# A nanobody against a putative toxin component from Alistipes

The nanobody covers a surface made of a helical stretch rich in aromatic side chains, a neighboring hydrophobic strand, and loops that carry aspartates. This surface belongs to a putative toxin-antitoxin system toxin component from an unclassified Alistipes, and the sequence may be one domain of that protein. Every structure here is computed, and every verdict on binding is a prediction from the modeled interface, not a measurement.

Target: MREDLSQVLDQVRKVANETVPQGGRVFLFGSRARGDFRADSDWDFLVILQKDRIEKSDYDSVIYPLTLLGWKLGLDFVPVIYTENDWNNRKGTLFYHNVQTDSIKII

Starting nanobody: EVQLVESGGGLVQAGESLRLSCAASGSEFNDYTWGWYRQPPGKQREGVAAIDYFPVTFYAESVKGRFAISKANAKNTVYLQMNSLRPEDTAVYYCKVSGIGPSYWGQGTQVTVSS

Computed backbone of the complex, before any changes:
């Protein structure tokens, strides 16, 4: 399964490099990043963009390509998206802590 | 307790339409992505359509132009309008909500399209 993880992340990285604006970051988090997943577990991706607010066009240009890649691979991708400021405002939450502890950087 | 309940499945002939509904209870999912997935007989579950919070709709290539996803936030419900159905659309259809926190799945509704 480690080979499968690496192969999936290589494809995600290719899509992310094509679609995520400069300065943006993408992480895998959750059970797939920790290694304690079930076969049907989601692939949770965090996208952080360097802009003031998330816009509808960010879903079209970033979220949609990742979702389609997941469907093509027969996998359940769950990308979530924040601005850098919105992500920083989550400091102190359990969610933020878990991502900081467990995540794998994609780009 | 969160529950997703699909309805509207059935047996239809090729070329006909069906409308699926998925109602959520136990929480509101206005900020979540709602999705429809299907599992054809003997095959792996595959994504069909999704709708996010804006909303932006996404479709698998095999259903684009034939299926339309929509939602009614006031009813905590997502819909899948399935037009021009084909025998290869035969599957159990599942509703899913996903976002930050746990994802939730419905139990599925059968759609069978005869030739």

Numbering runs sequentially along each chain, with no antibody scheme. At the start, the binder's CDR2 lies along the target's helical face, from Lys56 to Trp71, while CDR3 reaches target Val78, Tyr82, Phe95 and Asp42. Framework Arg45 forms a salt bridge with target Asp76. Each round edits the parent sequence, meaning the best design so far, and is compared with it.

## Round 1: G99D

G99D, in CDR3, is expected to reduce affinity. Like the glycine, the aspartate only grazes target Val78 and Val80, and binder Ile100 loses its contact with target Tyr82. A carboxylate gains little beside valines, and the loop may need glycine's flexibility. The parent sequence stays.

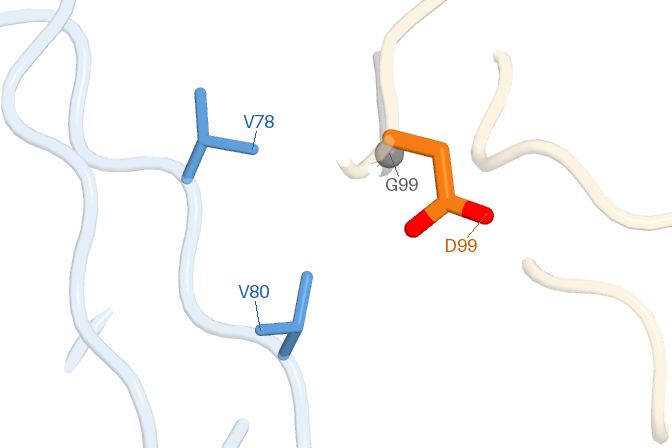
G99D beside target Val78 and Val80, with the old residue in gray, the new one in orange and the target in blue. Dashes in these pictures mark polar contacts in a single prediction; some don't hold up in repeat predictions, and the text doesn't count them.

## Round 2: P55D/K96Y

P55D/K96Y underperforms badly in silico and is dropped. In the parent sequence, CDR2 Pro55 brushes target Lys56, and CDR3 Lys96 forms a salt bridge with target Asp42. The variant cannot be placed reliably, so its contacts are unknown. Losing the charge pair or the proline's rigidity could be responsible.

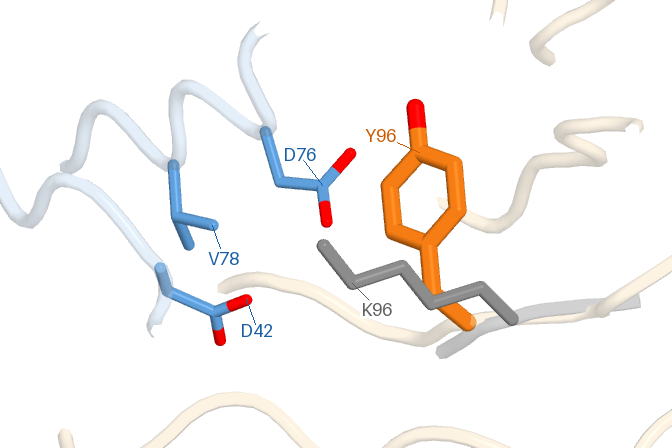
K96Y with target Asp42, Asp76 and Val78.

## Round 3: I100M/S103H

The CDR3 pair I100M/S103H is inferior by the score. Met100 keeps the isoleucine's contacts with target Tyr82 and Phe95 and adds Val80. His103 keeps the serine's hydrogen bond to target Asp42 and also rests against that residue. These contacts do not explain the decline, and neither edit is kept.

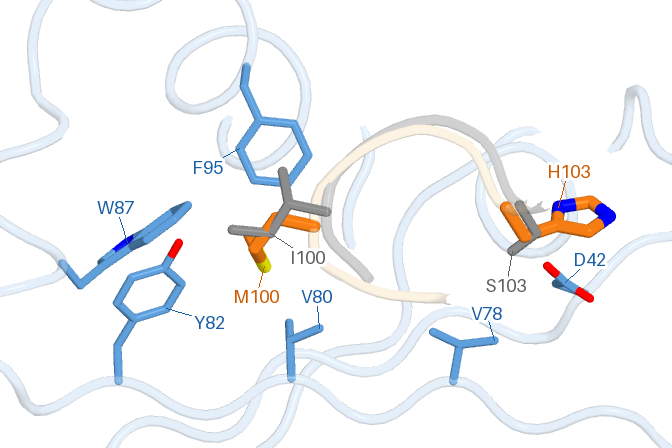
I100M/S103H with target Asp42, Val78, Val80, Tyr82, Trp87 and Phe95.

## Round 4: D52L/F58V

D52L/F58V, both in CDR2, is expected to enhance affinity. Where Asp52 meets only target Tyr59, leucine also reaches Ile63. Val58 gives up the phenylalanine's contact with target Ile63, retains Tyr64, Thr67 and Trp71, and adds Leu68. Binder Lys96 also gains a salt bridge to target Asp76.

Replacing a charge with hydrocarbon plausibly suits this nonpolar face, and the smaller valine may leave room for the leucine. The credit belongs to the pair, which enters the parent sequence.

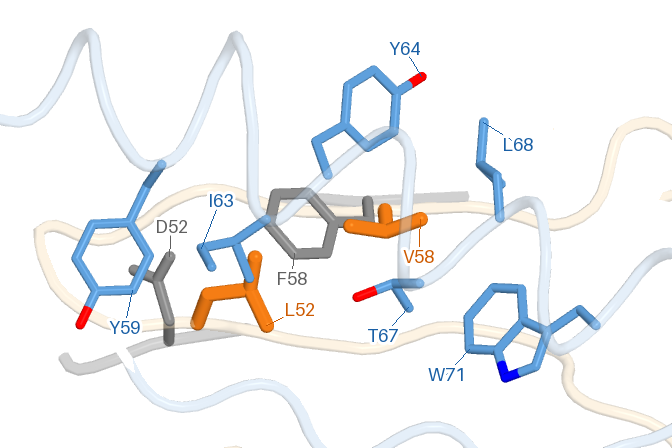
D52L/F58V with target Tyr59, Ile63, Tyr64, Thr67, Leu68 and Trp71.

## Round 5: I100N

I100N underperforms in silico and is discarded. Isoleucine nestles against target Tyr82 and Phe95, whereas asparagine barely reaches Tyr82. The residues are similar in size, so the likely cause is that a polar amide makes a poor partner for this aromatic patch.

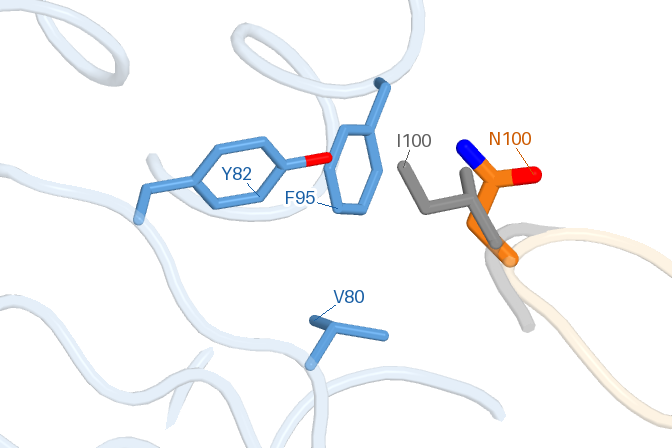
I100N with target Val80, Tyr82 and Phe95.

## Round 6: Y53R

Y53R, in CDR2, is superior by the score and joins the parent sequence. Both side chains lie against target Tyr59, and no new salt bridge appears, so the contacts leave the gain unexplained. Arginine can pair its positive charge with an aromatic ring, which is one possible reason.

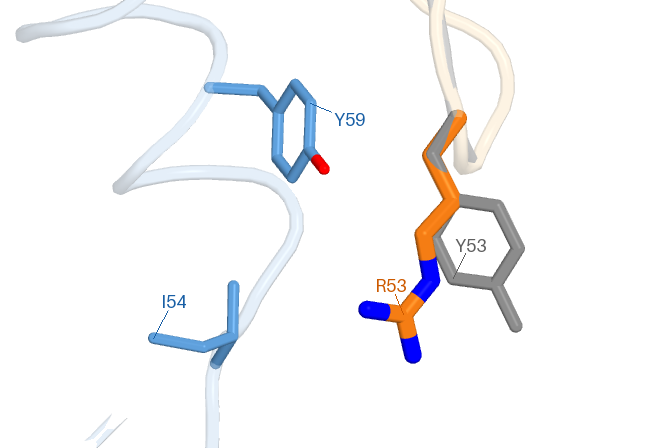
Y53R with target Ile54 and Tyr59.

## Round 7: I100Y

With I100Y, predicted affinity is essentially unchanged. Tyrosine keeps the contact with target Tyr82, trades Phe95 for Val80, and hydrogen-bonds to the backbone of Ile81. The gains and the loss appear to cancel, and the parent sequence retains isoleucine.

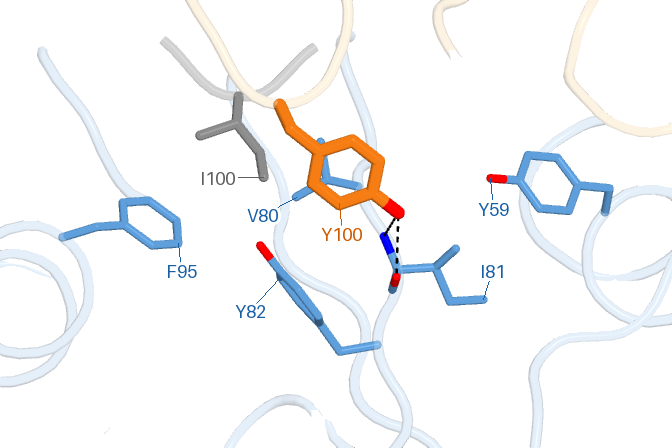
I100Y with target Tyr59, Val80, Ile81, Tyr82 and Phe95.

## Round 8: R53P/G99L

R53P/G99L is expected to reduce affinity and is not adopted. Pro53 still touches target Tyr59, but lacks arginine's charge and constrains the backbone. Leu99 only skims target Val78, without the glycine's light contact with Val80. Binder Ile100 loses target Tyr82, as it does with G99D, which hints that a side chain at 99 disturbs CDR3. The proline may contribute too.

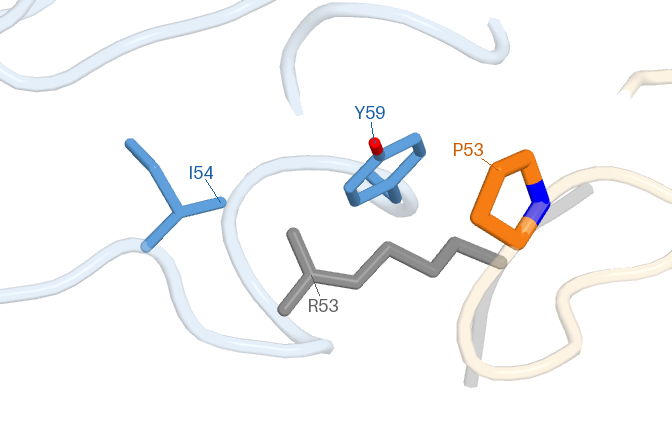
R53P with target Ile54 and Tyr59.

## Round 9: L52R/S103D

L52R/S103D is far inferior by the score. Arg52 keeps target Tyr59 but loses Ile63, while Asp103 replaces a hydrogen bond to target Asp42 with a nearby like charge. Binder Phe54 also loses target Ile54, and binder Val58 loses target Thr67. Poorer nonpolar packing and charge repulsion are both plausible causes. The parent sequence stands.

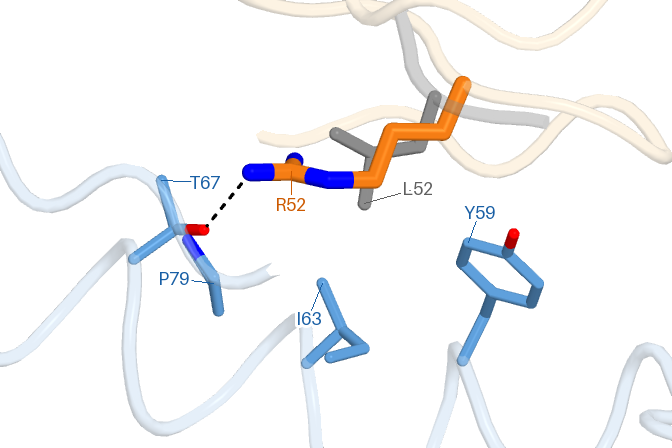
L52R with target Tyr59, Ile63, Thr67 and Pro79.

## Round 10: L52S/S98R

L52S/S98R underperforms in silico and is set aside. In CDR3, Arg98 keeps the serine's contact with target Val78 and adds salt bridges to Asp42 and Asp44. Ser52 keeps target Tyr59, loses Ile63, and makes a backbone hydrogen bond to Tyr64. Binder Val56 gains packing and a backbone hydrogen bond with that same tyrosine, but binder Arg53 loses target Tyr59 and binder Val58 loses target Thr67. The new polar contacts apparently fail to offset the rearranged CDR2, though the effect of Arg98 alone is unknown.

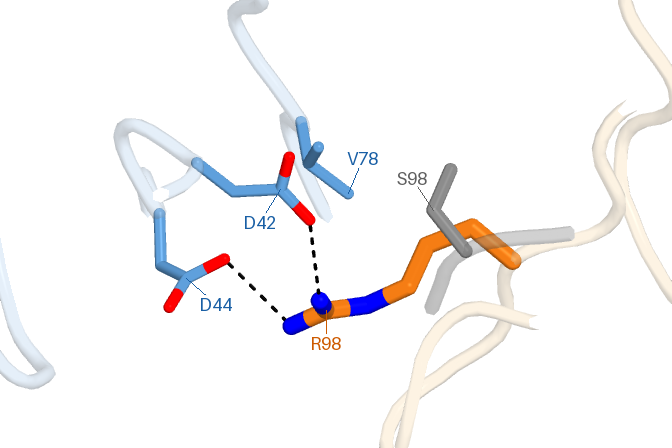
S98R with target Asp42, Asp44 and Val78.

## Round 11: K96V/S103G

K96V/S103G is expected to reduce affinity sharply, so the parent sequence is unchanged. Valine makes no lasting contact where lysine bridges target Asp42 and Asp76, and glycine lacks the hydroxyl for the serine's hydrogen bond to Asp42. Binder Tyr37 gains a hydrogen bond to target Trp71, and binder Trp105 meets target Asp76, but these seem a poor exchange for CDR3's polar anchors.

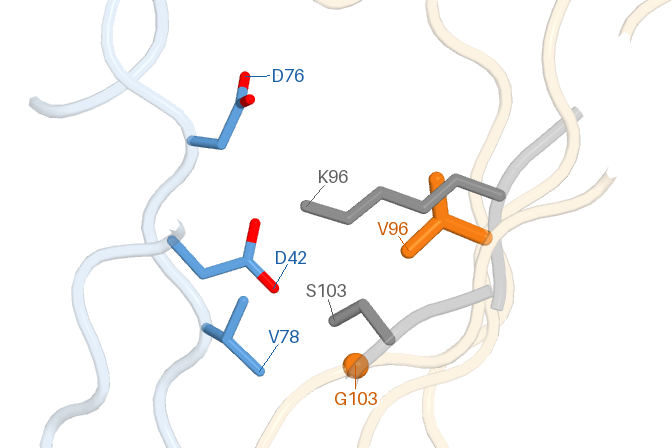
K96V/S103G with target Asp42, Asp76 and Val78.

## Round 12: D31S

D31S performs about level with the parent sequence in silico and is not kept. Neither residue at this CDR1 position holds a contact with the target, which probably explains why removing the charge matters so little.

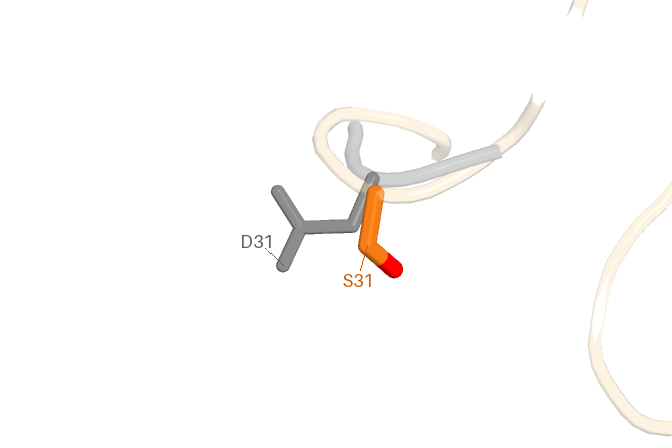
D31S, with no target residue close enough to draw.

## Round 13: A50L/S98A

By the score, A50L/S98A is inferior, and it goes no further. In CDR2, Leu50 meets target Trp71 just as alanine does, and Ala98 preserves the serine's contact with target Val78. The unchanged partners offer no explanation. Crowding at the tryptophan or loss of the serine hydroxyl is conceivable.

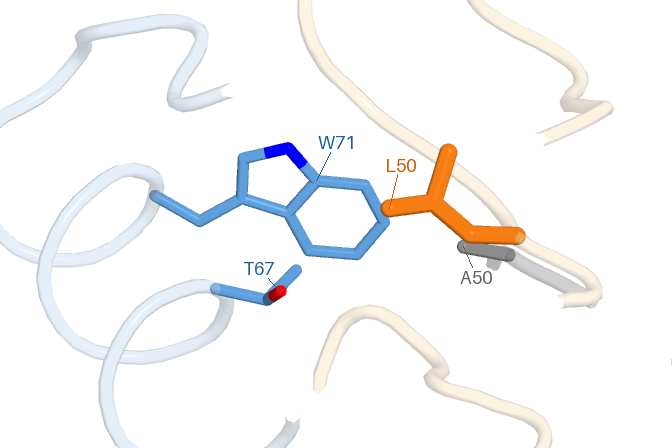
A50L with target Thr67 and Trp71.

## Round 14: Y32Q

Y32Q leaves predicted affinity about where it is. Neither side chain at this CDR1 position engages the target consistently. Framework Gln44 gains a hydrogen bond to the backbone of target Gly74, with no evident benefit, and Tyr32 stays.

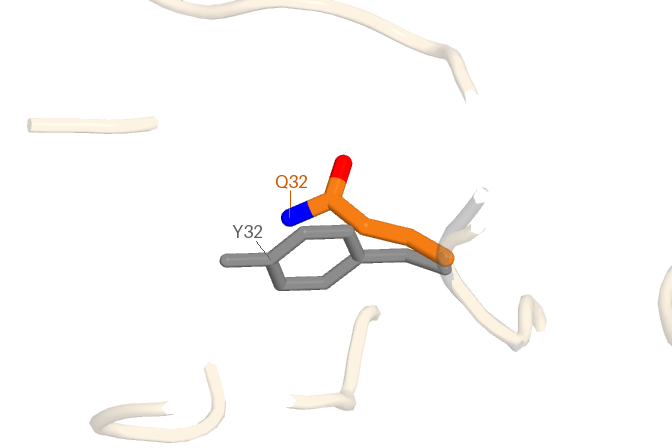
Y32Q, with no target residue near enough to show.

## Round 15: F54S/G99Q

F54S/G99Q underperforms by a wide margin in silico and is rejected. In CDR2, Phe54 spans target Ile54, Glu55, Lys56 and Tyr59, whereas serine reaches only Tyr59. Gln99 just brushes target Val78 and no longer Val80, which binder Ile100 now contacts. Losing the broad ring is a likely cost, but the other replacements of Gly99 also accompany declines, so both edits may matter.

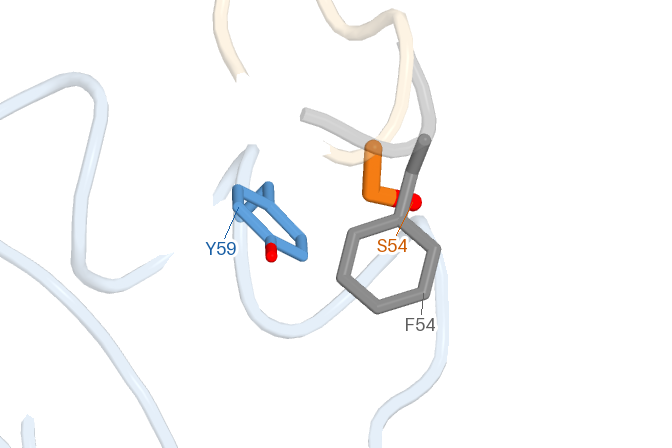
F54S with target Tyr59, the old binder laid onto the new pose.

## Round 16: V56Y/I100Y

V56Y/I100Y is expected to reduce affinity greatly and is not carried forward. Tyr56 keeps the valine's contacts with target Lys56 and Tyr59, adds Asp60 and Tyr64, and hydrogen-bonds to Asp60's side chain and backbone. Tyr100 keeps target Phe95 but exchanges Tyr82 for Phe29 and Val80. New hydrogen bonds also link the backbone at binder Tyr59 and target Tyr64, and binder Ser98 to target Asp42.

However, binder Leu52, Arg53 and Phe54 lose target Ile63, Tyr59 and Ile54, respectively. Since I100Y alone is neutral, V56Y is the likelier cause, perhaps because its bulk displaces the rest of CDR2.

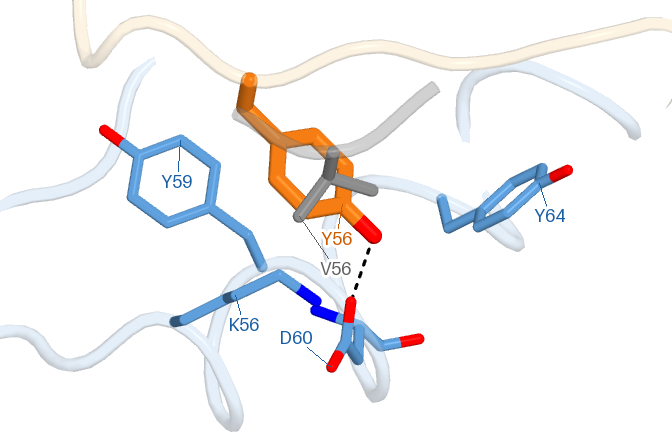
V56Y with target Lys56, Tyr59, Asp60 and Tyr64.

## Round 17: L52I/V56I

L52I/V56I proves markedly inferior by the score, leaving the parent sequence in place. Ile52 keeps the leucine's partners, target Tyr59 and Ile63, and Ile56 adds target Asp60 to Lys56 and Tyr59. Binder Ile100 loses target Tyr82. These small changes do not account for so large a drop, though CDR2 may be sensitive to side-chain branching and size.

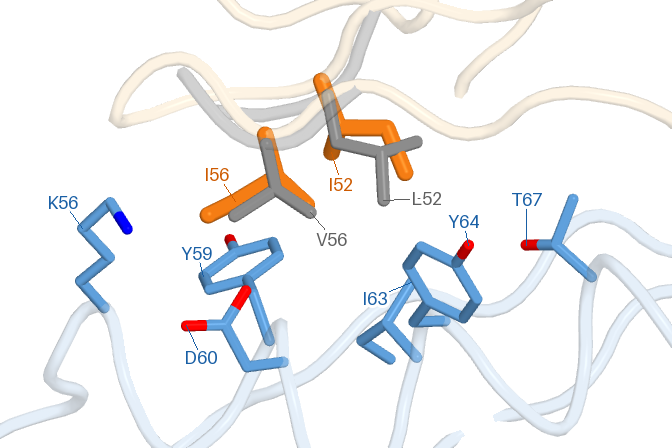
L52I/V56I with target Lys56, Tyr59, Asp60, Ile63, Tyr64 and Thr67.

## Round 18: I100V

I100V ties with the parent sequence in silico and is not taken up. Valine keeps target Phe95 and swaps Tyr82 for Val80. Contact with Tyr82 thus seems dispensable when other nonpolar packing replaces it.

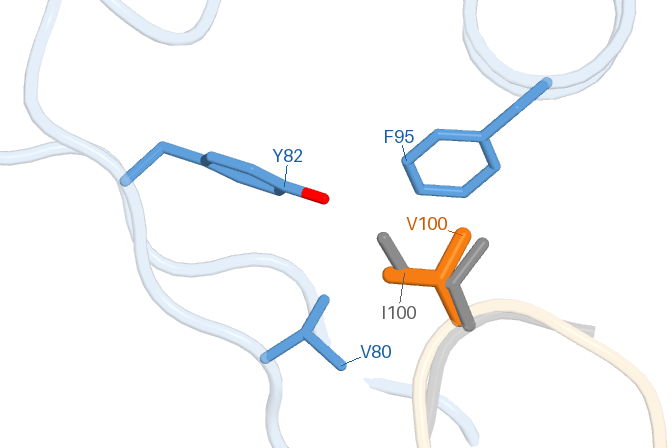
I100V with target Val80, Tyr82 and Phe95.

## The resulting design

The best design is the parent sequence from round 6, carrying D52L/Y53R/F58V. It is far superior to the start by the score, and its interface is modeled with confidence.

Final nanobody: EVQLVESGGGLVQAGESLRLSCAASGSEFNDYTWGWYRQPPGKQREGVAAILRFPVTVYAESVKGRFAISKANAKNTVYLQMNSLRPEDTAVYYCKVSGIGPSYWGQGTQVTVSS

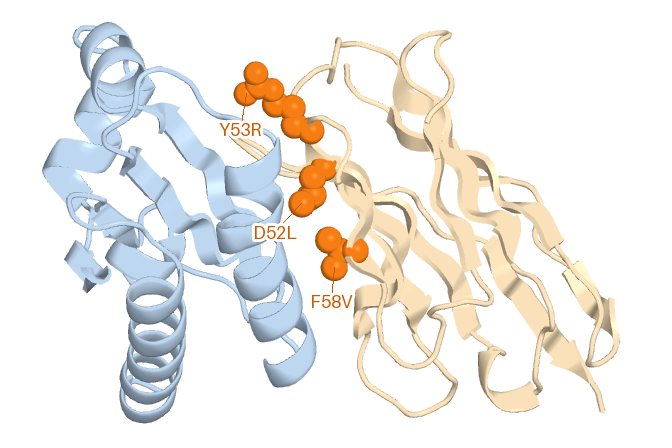
The final complex, with the target in pale blue, the binder in pale orange and the side chains that differ from the start as orange spheres.

## What the predictions favor

On the target's helical face, the predictions favor closely fitted, mostly nonpolar side chains. Binder Leu52 covers target Tyr59 and Ile63, and binder Val58 covers target Tyr64, Thr67, Leu68 and Trp71. Binder Arg53, Phe54 and Val56 gather around target Tyr59, while binder Ala50 and Tyr37 meet target Trp71. Designs with larger residues at binder positions 50 or 56, a serine at 54, or replacements for Leu52 all fare worse, though each carries a second edit.

The acidic loops call for positive charges and hydrogen-bond donors: binder Lys96 for target Asp42 and Asp76, binder Arg45 for Asp76, and binder Ser103 for Asp42. Removing the lysine or placing an acid at 103 is best avoided, again on evidence from paired edits.

Along the strand, the predictions favor binder Ser98 against target Val78, glycine at 99, and a hydrophobic or aromatic residue at 100, where isoleucine, valine and tyrosine are comparable and asparagine is poorer. The CDR1 edits at 31 and 32 make little difference. Added contacts alone are a poor guide, especially when they come at the expense of CDR2's existing fit.